# Designing a minibinder for a Sphingobacterium Hpt domain-containing protein

Target, an Hpt domain-containing protein from Sphingobacterium: MIFQIINLDIINESMMGNADLIKELVDLYISQSPGDFKALEDALSTGDTVLIRKTAHHIKPTMQYIGAKDLLQDFQVLENMAKEGVPIEEMNAQFQKIKPKFSLMLEELQQLSIS

Starting binder: SEEDSEELVKEIIKLVRELRKVSDEGADEGVDEEVNARFIKKRARIFARIQKLADRLDPRSARRVVEELRKEFPGDDFIVNALIKGFQAREYRQ

All structures and binding outcomes here are computed predictions, and none has been measured experimentally.

## 1. What does D28Q/G30R/F78S do?

Prediction: Binding is reduced, and the starting sequence remains the parent.

The candidate cannot be placed reliably on the target. Binder D28 and G30 make little or no contact in the parent, whereas F78, on helix 4, rests against target Y29, Q32, S33 and T62. Replacing that ring with a small, polar serine is the likeliest cause.

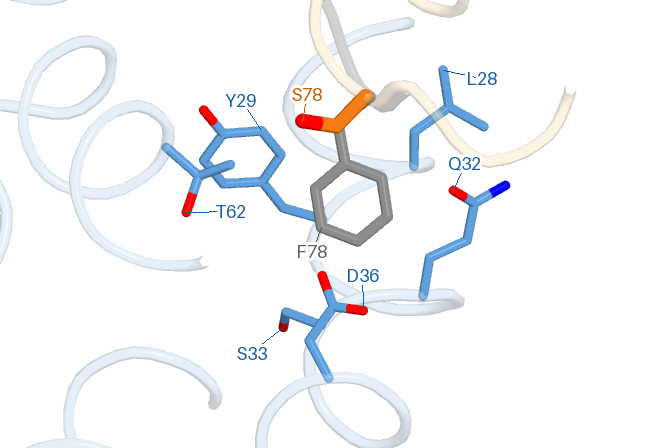
F78S overlaid on the parent's pose near target Y29, Q32, S33 and T62, with the old side chain gray, the new one orange and target residues blue. Throughout, dashed lines are the polar contacts of just the one model drawn; the text counts only contacts that most of the models share.

## 2. How does D28I/N36R/K85M fare?

Prediction: This candidate is expected to be a weaker binder and is set aside.

No dependable complex emerges. In the parent, binder N36 hydrogen-bonds to target Q64, K85 lies against target E24, and D28 grazes target H57. A much longer residue at 36 or the lost charges at 28 and 85 could be responsible.

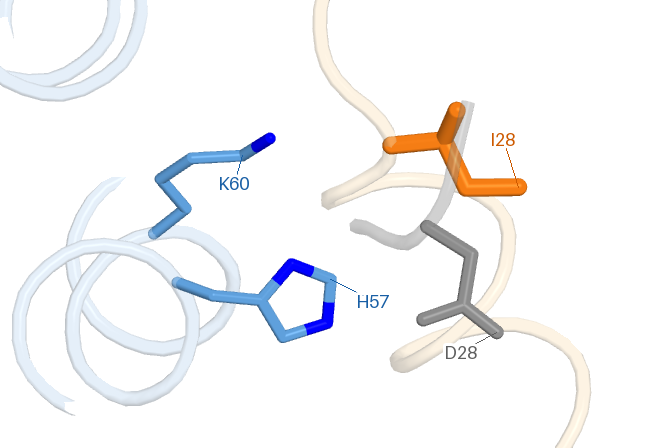
D28I overlaid on the parent's pose, beside target H57 and K60.

## 3. What happens with Q51F/F78S/I79P?

Prediction: The combination is predicted to be damaging, so the parent stays.

The binding position is uncertain. Binder Q51 only skims target N18 and L21, but the other substitutions remove both the F78 ring and the I79 side chain that meets target L25 and Y65. Proline may also distort helix 4.

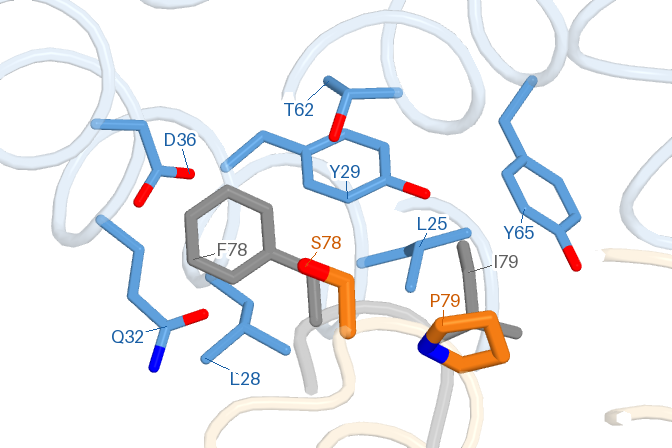
F78S and I79P near target L25, Y29, Q32, T62 and Y65.

## 4. What is the effect of K41Y/F47Y/N81D?

Prediction: These substitutions are predicted to weaken binding and are dropped.

Again the complex is poorly defined. Binder K41 and N81 are marginal contacts in the parent, while F47 sits against target M15 and Y65. An added hydroxyl may be awkward in that greasy spot, though the other substitutions also make the binder more negative against an acidic target.

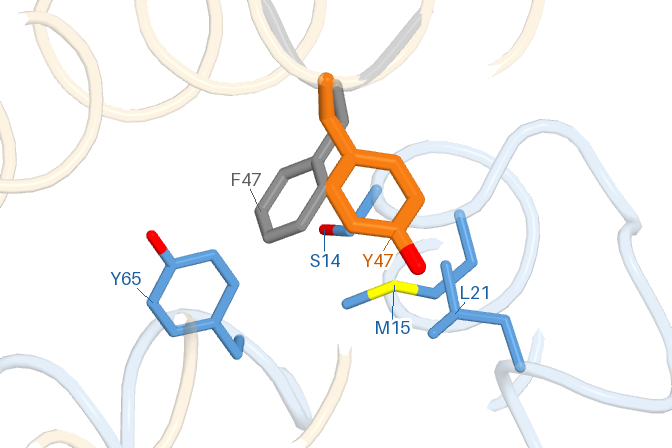
F47Y overlaid on the parent's pose, near target M15, L21 and Y65.

## 5. How does A44G/F78L/L83M fare?

Prediction: Binding is improved, and this becomes the parent sequence.

Binder L78 keeps the contacts with target Y29, Q32 and T62 and exchanges S33 for L28, a natural hydrophobic partner. Nearby, binder N81 gains a hydrogen bond to target Q32, and K85 meets target L28. With G44 only brushing the target and M83 making no consistent contact, leucine is a plausible but unproven source of the gain.

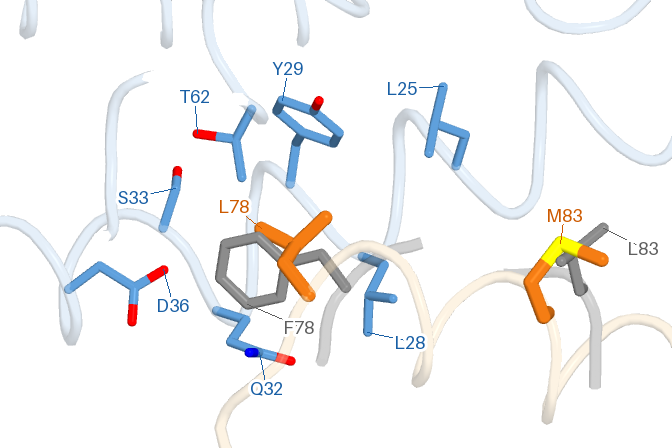
F78L and L83M, shown with target L25, L28, Y29, Q32 and T62.

## 6. What does R43F/L78F/N81Q do?

Prediction: Predicted binding is reduced, and the parent is kept.

Binder F43 still meets target Y65 but cannot make arginine's hydrogen bonds to target S14 and Q64. Binder Q81 loses the hydrogen bond to target Q32, and F78 leaves target L28 and Y29 for S33 and D36. The binder shifts, and helix 1 gives up its hydrogen bonds to target Q64 and Y65. Lost polar anchoring probably contributes.

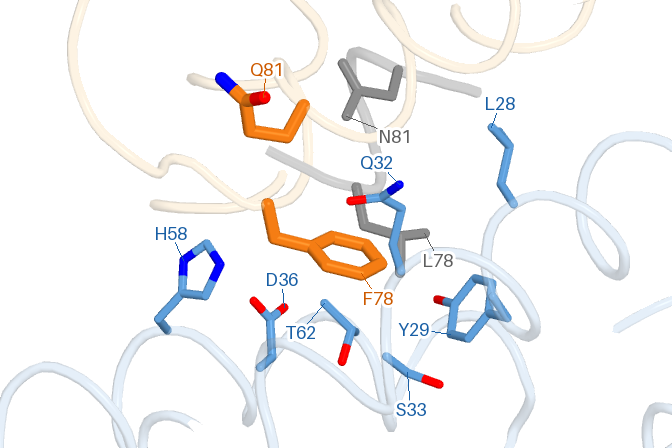
L78F and N81Q near target L28, Y29, Q32, S33 and D36.

## 7. What happens with V31R/E33D/I40M?

Prediction: A weaker binder is expected, so none of these is retained.

Binder D33 preserves the salt bridge to target K69. However, R31 has only a glancing contact with target Q76, where valine fitted snugly, and M40 keeps target I10 but loses E13. Binder L78 also slips off target L28. Several small packing losses may add up.

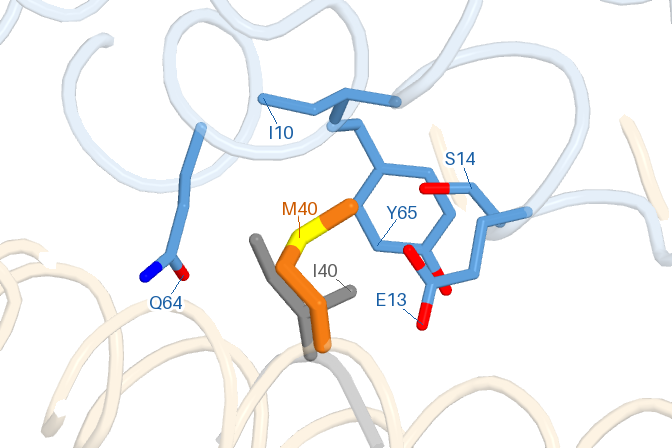
I40M beside target I10, E13, S14 and Q64.

## 8. What is the effect of D24N/L78Q?

Prediction: The pair is predicted to be severely damaging and is discarded.

No reliable complex forms in the model. Binder D24 hardly reaches target P61, while L78 nestles among target L28, Y29, Q32 and T62. Glutamine is near leucine in size but polar, which suggests that this site needs nonpolar surface as well as bulk.

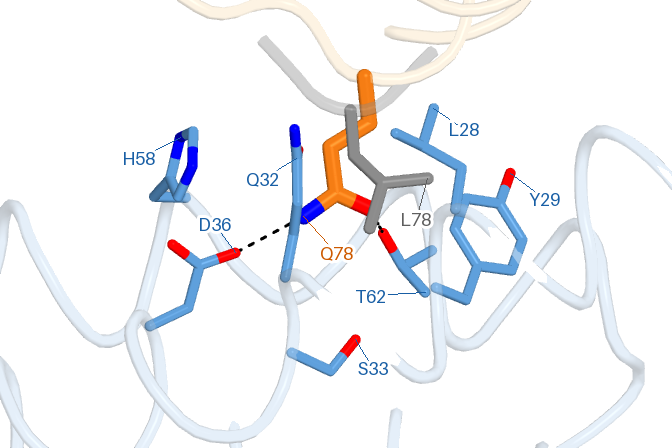
L78Q among target L28, Y29, Q32 and T62.

## 9. How does N36G/R43F fare?

Prediction: Binding is reduced, leaving the parent in place.

Binder G36 loses the hydrogen bond to target Q64. F43 lies against target M15 and Y65 but forfeits the hydrogen bonds to S14 and Q64. As with the earlier R43F candidate, the binder shifts, and its G26 backbone lets go of target Q64. Binder D28 also loses a salt bridge to target K60. Hydrogen bonding around 43 may help hold the orientation.

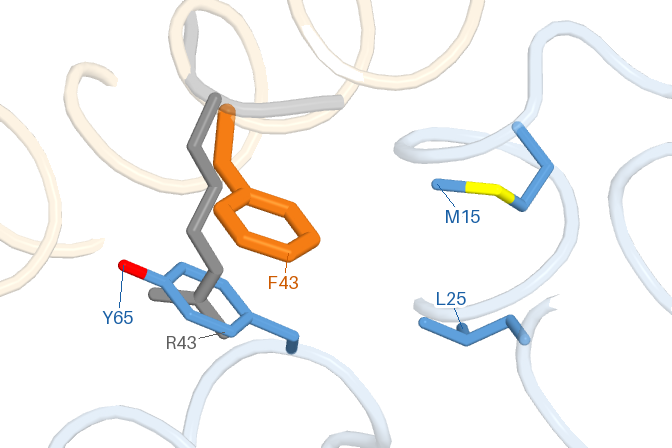
R43F near target M15, L25 and Y65, with the old binder overlaid on the new pose.

## 10. What does F47V/K85R do?

Prediction: The pair is predicted to strengthen binding and is carried forward.

Binder R85 keeps the contact with target L28 and adds a salt bridge to E24. Arginine suits this spot, offering a nonpolar stem to the leucine and a charged tip to the glutamate. The smaller V47 loosens contact with target M15 and L21, but binder M83 now reaches L21. Either substitution could contribute.

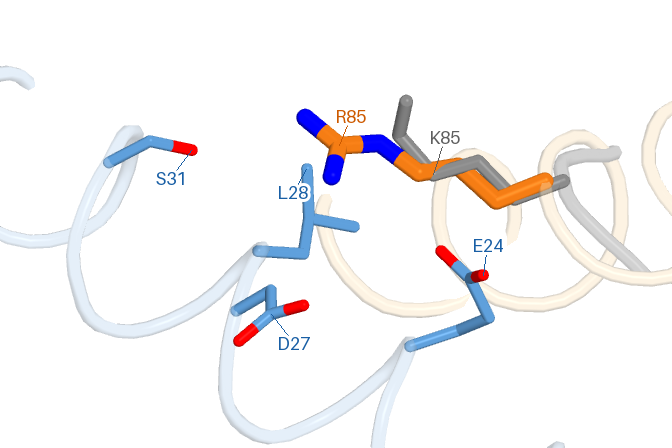
K85R beside target E24, D27 and L28.

## 11. What happens with G26S/N36H/A48L?

Prediction: Predicted binding is sharply reduced, and the parent stands.

The candidate has no trustworthy placement. In the parent, binder N36 and the G26 backbone both hydrogen-bond to target Q64, while A48 touches target M16. All three substitutions add bulk at close contacts, so crowding is a reasonable explanation.

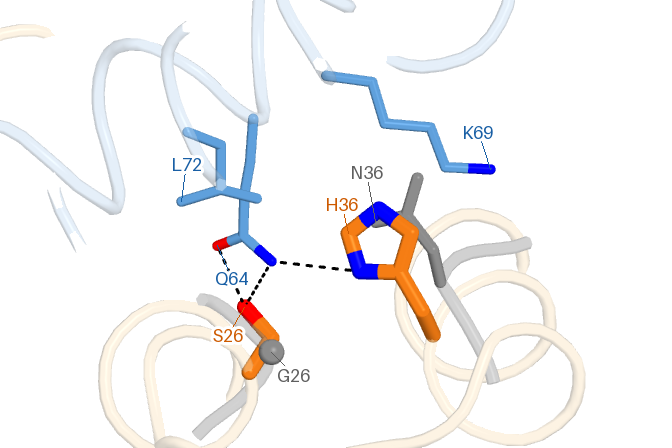
N36H and G26S near target Q64, K69 and L72.

## 12. What is the effect of R43H/Q51F/G86V?

Prediction: This candidate is expected to be a stronger binder and takes over as parent.

Binder H43 loses target Q64 but lies against M15 and Y65 while hydrogen-bonding to the S14 backbone, a pairing of roles that phenylalanine cannot offer. Binder G44 also gains a backbone hydrogen bond with target S14. F51 keeps target L21 while losing N18, and V86 adds contacts with target D20, L21 and E24. These gains seem to outweigh lost hydrogen bonds to target Q32.

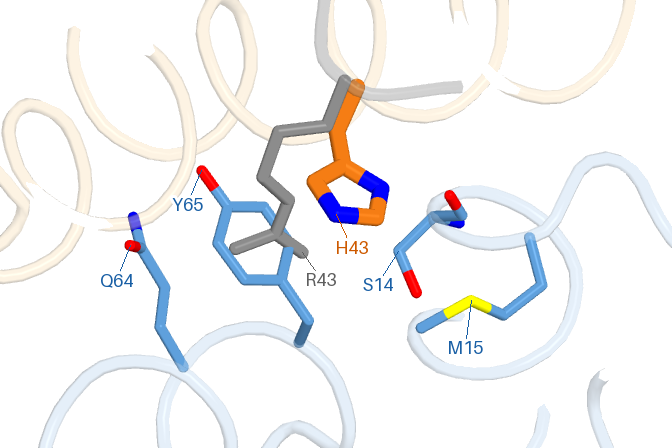
R43H among target S14, M15, Q64 and Y65.

## 13. How does A27H/D77T/R85P fare?

Prediction: The set is predicted to weaken binding greatly and is not kept.

The complex cannot be modelled with confidence. Binder A27 sits against target K60 and P61, with its backbone bonded to Q64, and histidine may not fit there. Proline at 85 removes the salt bridge to target E24 and may kink helix 4. Binder D77 has no regular target contact to lose.

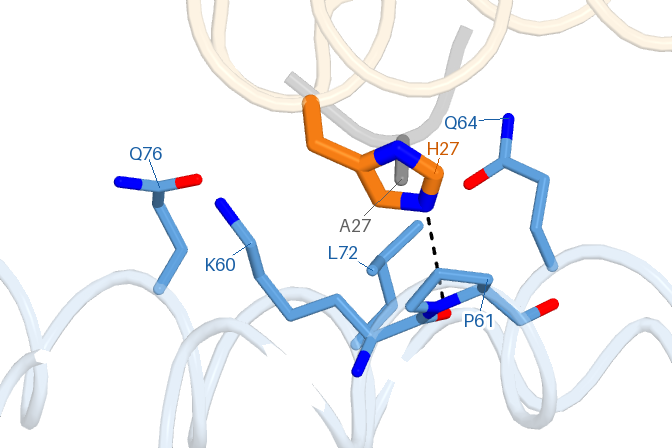
A27H beside target K60, P61 and Q64.

## 14. What does S23G/I79L do?

Prediction: The substitutions are predicted to be advantageous and enter the parent sequence.

In the parent, binder I79 only grazes target L21 and L25. Leucine branches farther from the backbone and settles against target M15 and Y65. G23 gives up serine's close contact with Y65, but binder R20 now hydrogen-bonds to that tyrosine, perhaps because there is more room.

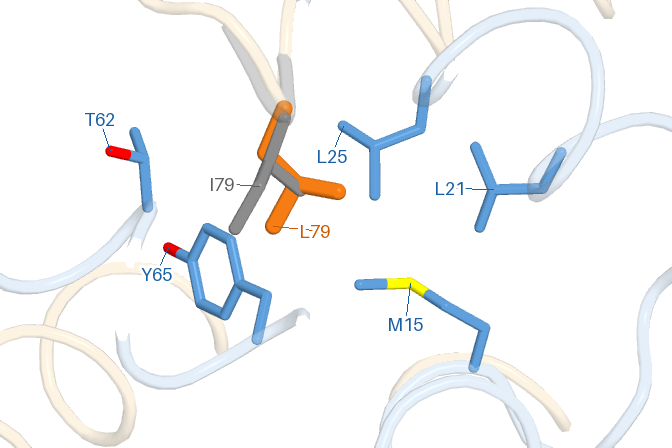
I79L among target M15, L21, L25 and Y65.

## 15. What happens with I40K/L79E?

Prediction: A much weaker binder is expected, so the parent is unchanged.

Binder K40 forms a salt bridge with target E13 but loses S14 and Q64. Binder E79 hydrogen-bonds to target Y29 but leaves M15, placing a charge against L25 and Y65. Binder N36 also loses its hydrogen bond to target Q64. The new polar bonds probably cannot repay the cost of burying charge.

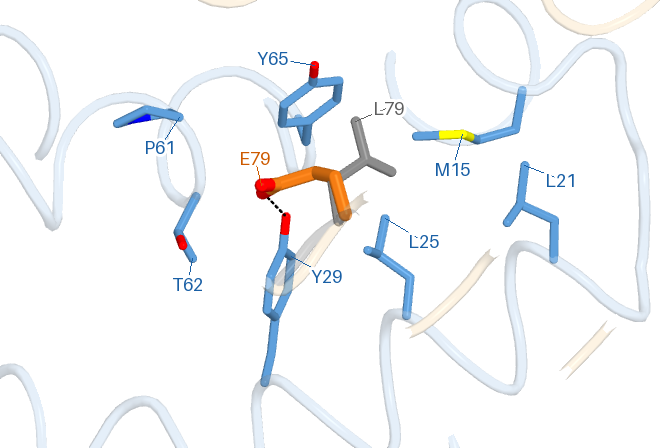
L79E near target M15, L25, Y29 and Y65.

## 16. What is the effect of E25K/A62L/L78Y?

Prediction: Binding is improved, making this the new parent.

Binder Y78 retains leucine's contacts with target L28, Y29, Q32 and T62 and extends to S33 and D36. It also hydrogen-bonds to D36 and the backbone of Q32 and S33. Tyrosine seems to suit a site that is partly greasy and partly polar. Binder K25 and L62 make no lasting target contact, although indirect effects remain possible.

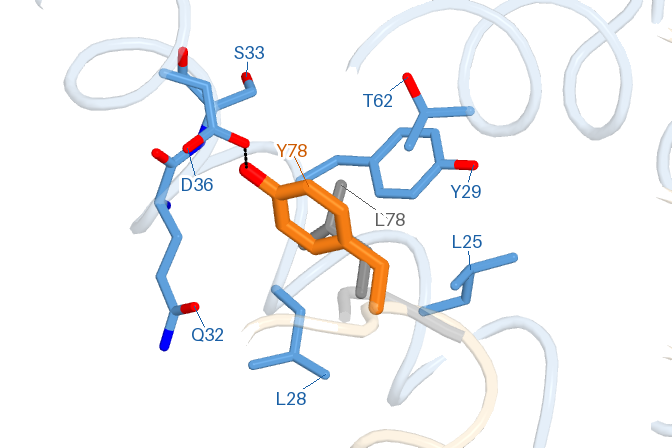
L78Y among target L28, Y29, Q32, S33, D36 and T62.

## 17. How does E33A/L79K fare?

Prediction: The pair is predicted to be damaging and is not adopted.

Binder A33 cannot form the salt bridge to target K69. K79 keeps target Y65 but loses M15 and L21, and binder R20 no longer hydrogen-bonds to Y65. Together with L79E, this suggests that neither charge suits position 79, though the missing salt bridge may matter too.

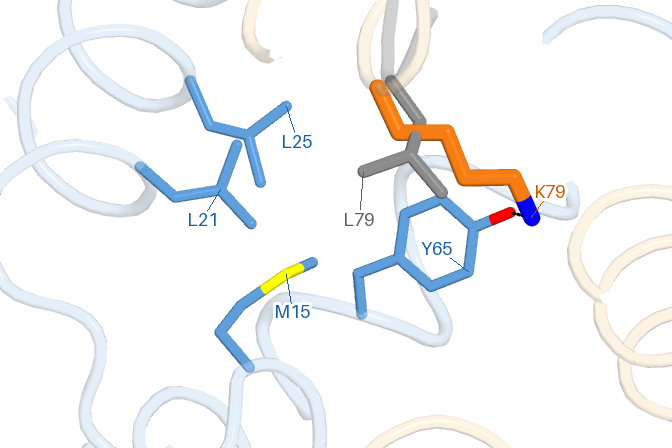
L79K near target M15, L21, L25 and Y65.

## What this target wants from a binder

The best design is candidate 16, expected to be a far stronger binder than the starting sequence: SEEDSEELVKEIIKLVRELRKVGDKGADEGVDEEVNARFIKKHGRIVARIFKLADRLDPRSLRRVVEELRKEFPGDDYLVNAMIRVFQAREYRQ

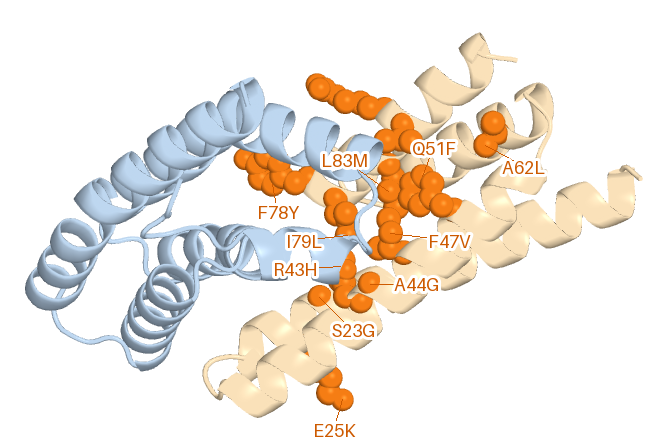
The final complex, with the target pale blue, the binder pale orange and side chains that differ from the start shown as orange spheres.

Because substitutions came in groups, the preferences at single positions are inferences. The predictions favor a hydrophobic core. Binder position 78 suits leucine or, apparently better, tyrosine, which adds hydrogen bonds around target Q32, S33 and D36. Position 79 suits leucine against target M15, L21 and Y65. Nonpolar binder residues V47, F51, M83 and V86 surround target L21, while I40 covers target I10.

Around that core, the predictions favor well-placed polar groups. Binder H43 combines ring contact with a hydrogen bond to target S14, and N36 bonds to target Q64. Binder R85, E33 and D28 pair with target E24, K69 and K60, respectively. Small residues at binder positions 23, 26, 27, 44 and 48 appear to let the helices approach closely.

The predictions argue against serine or glutamine at binder position 78, a charge at 79, phenylalanine at 43, added bulk at 26, 27, 36 or 48, and proline within helix 4.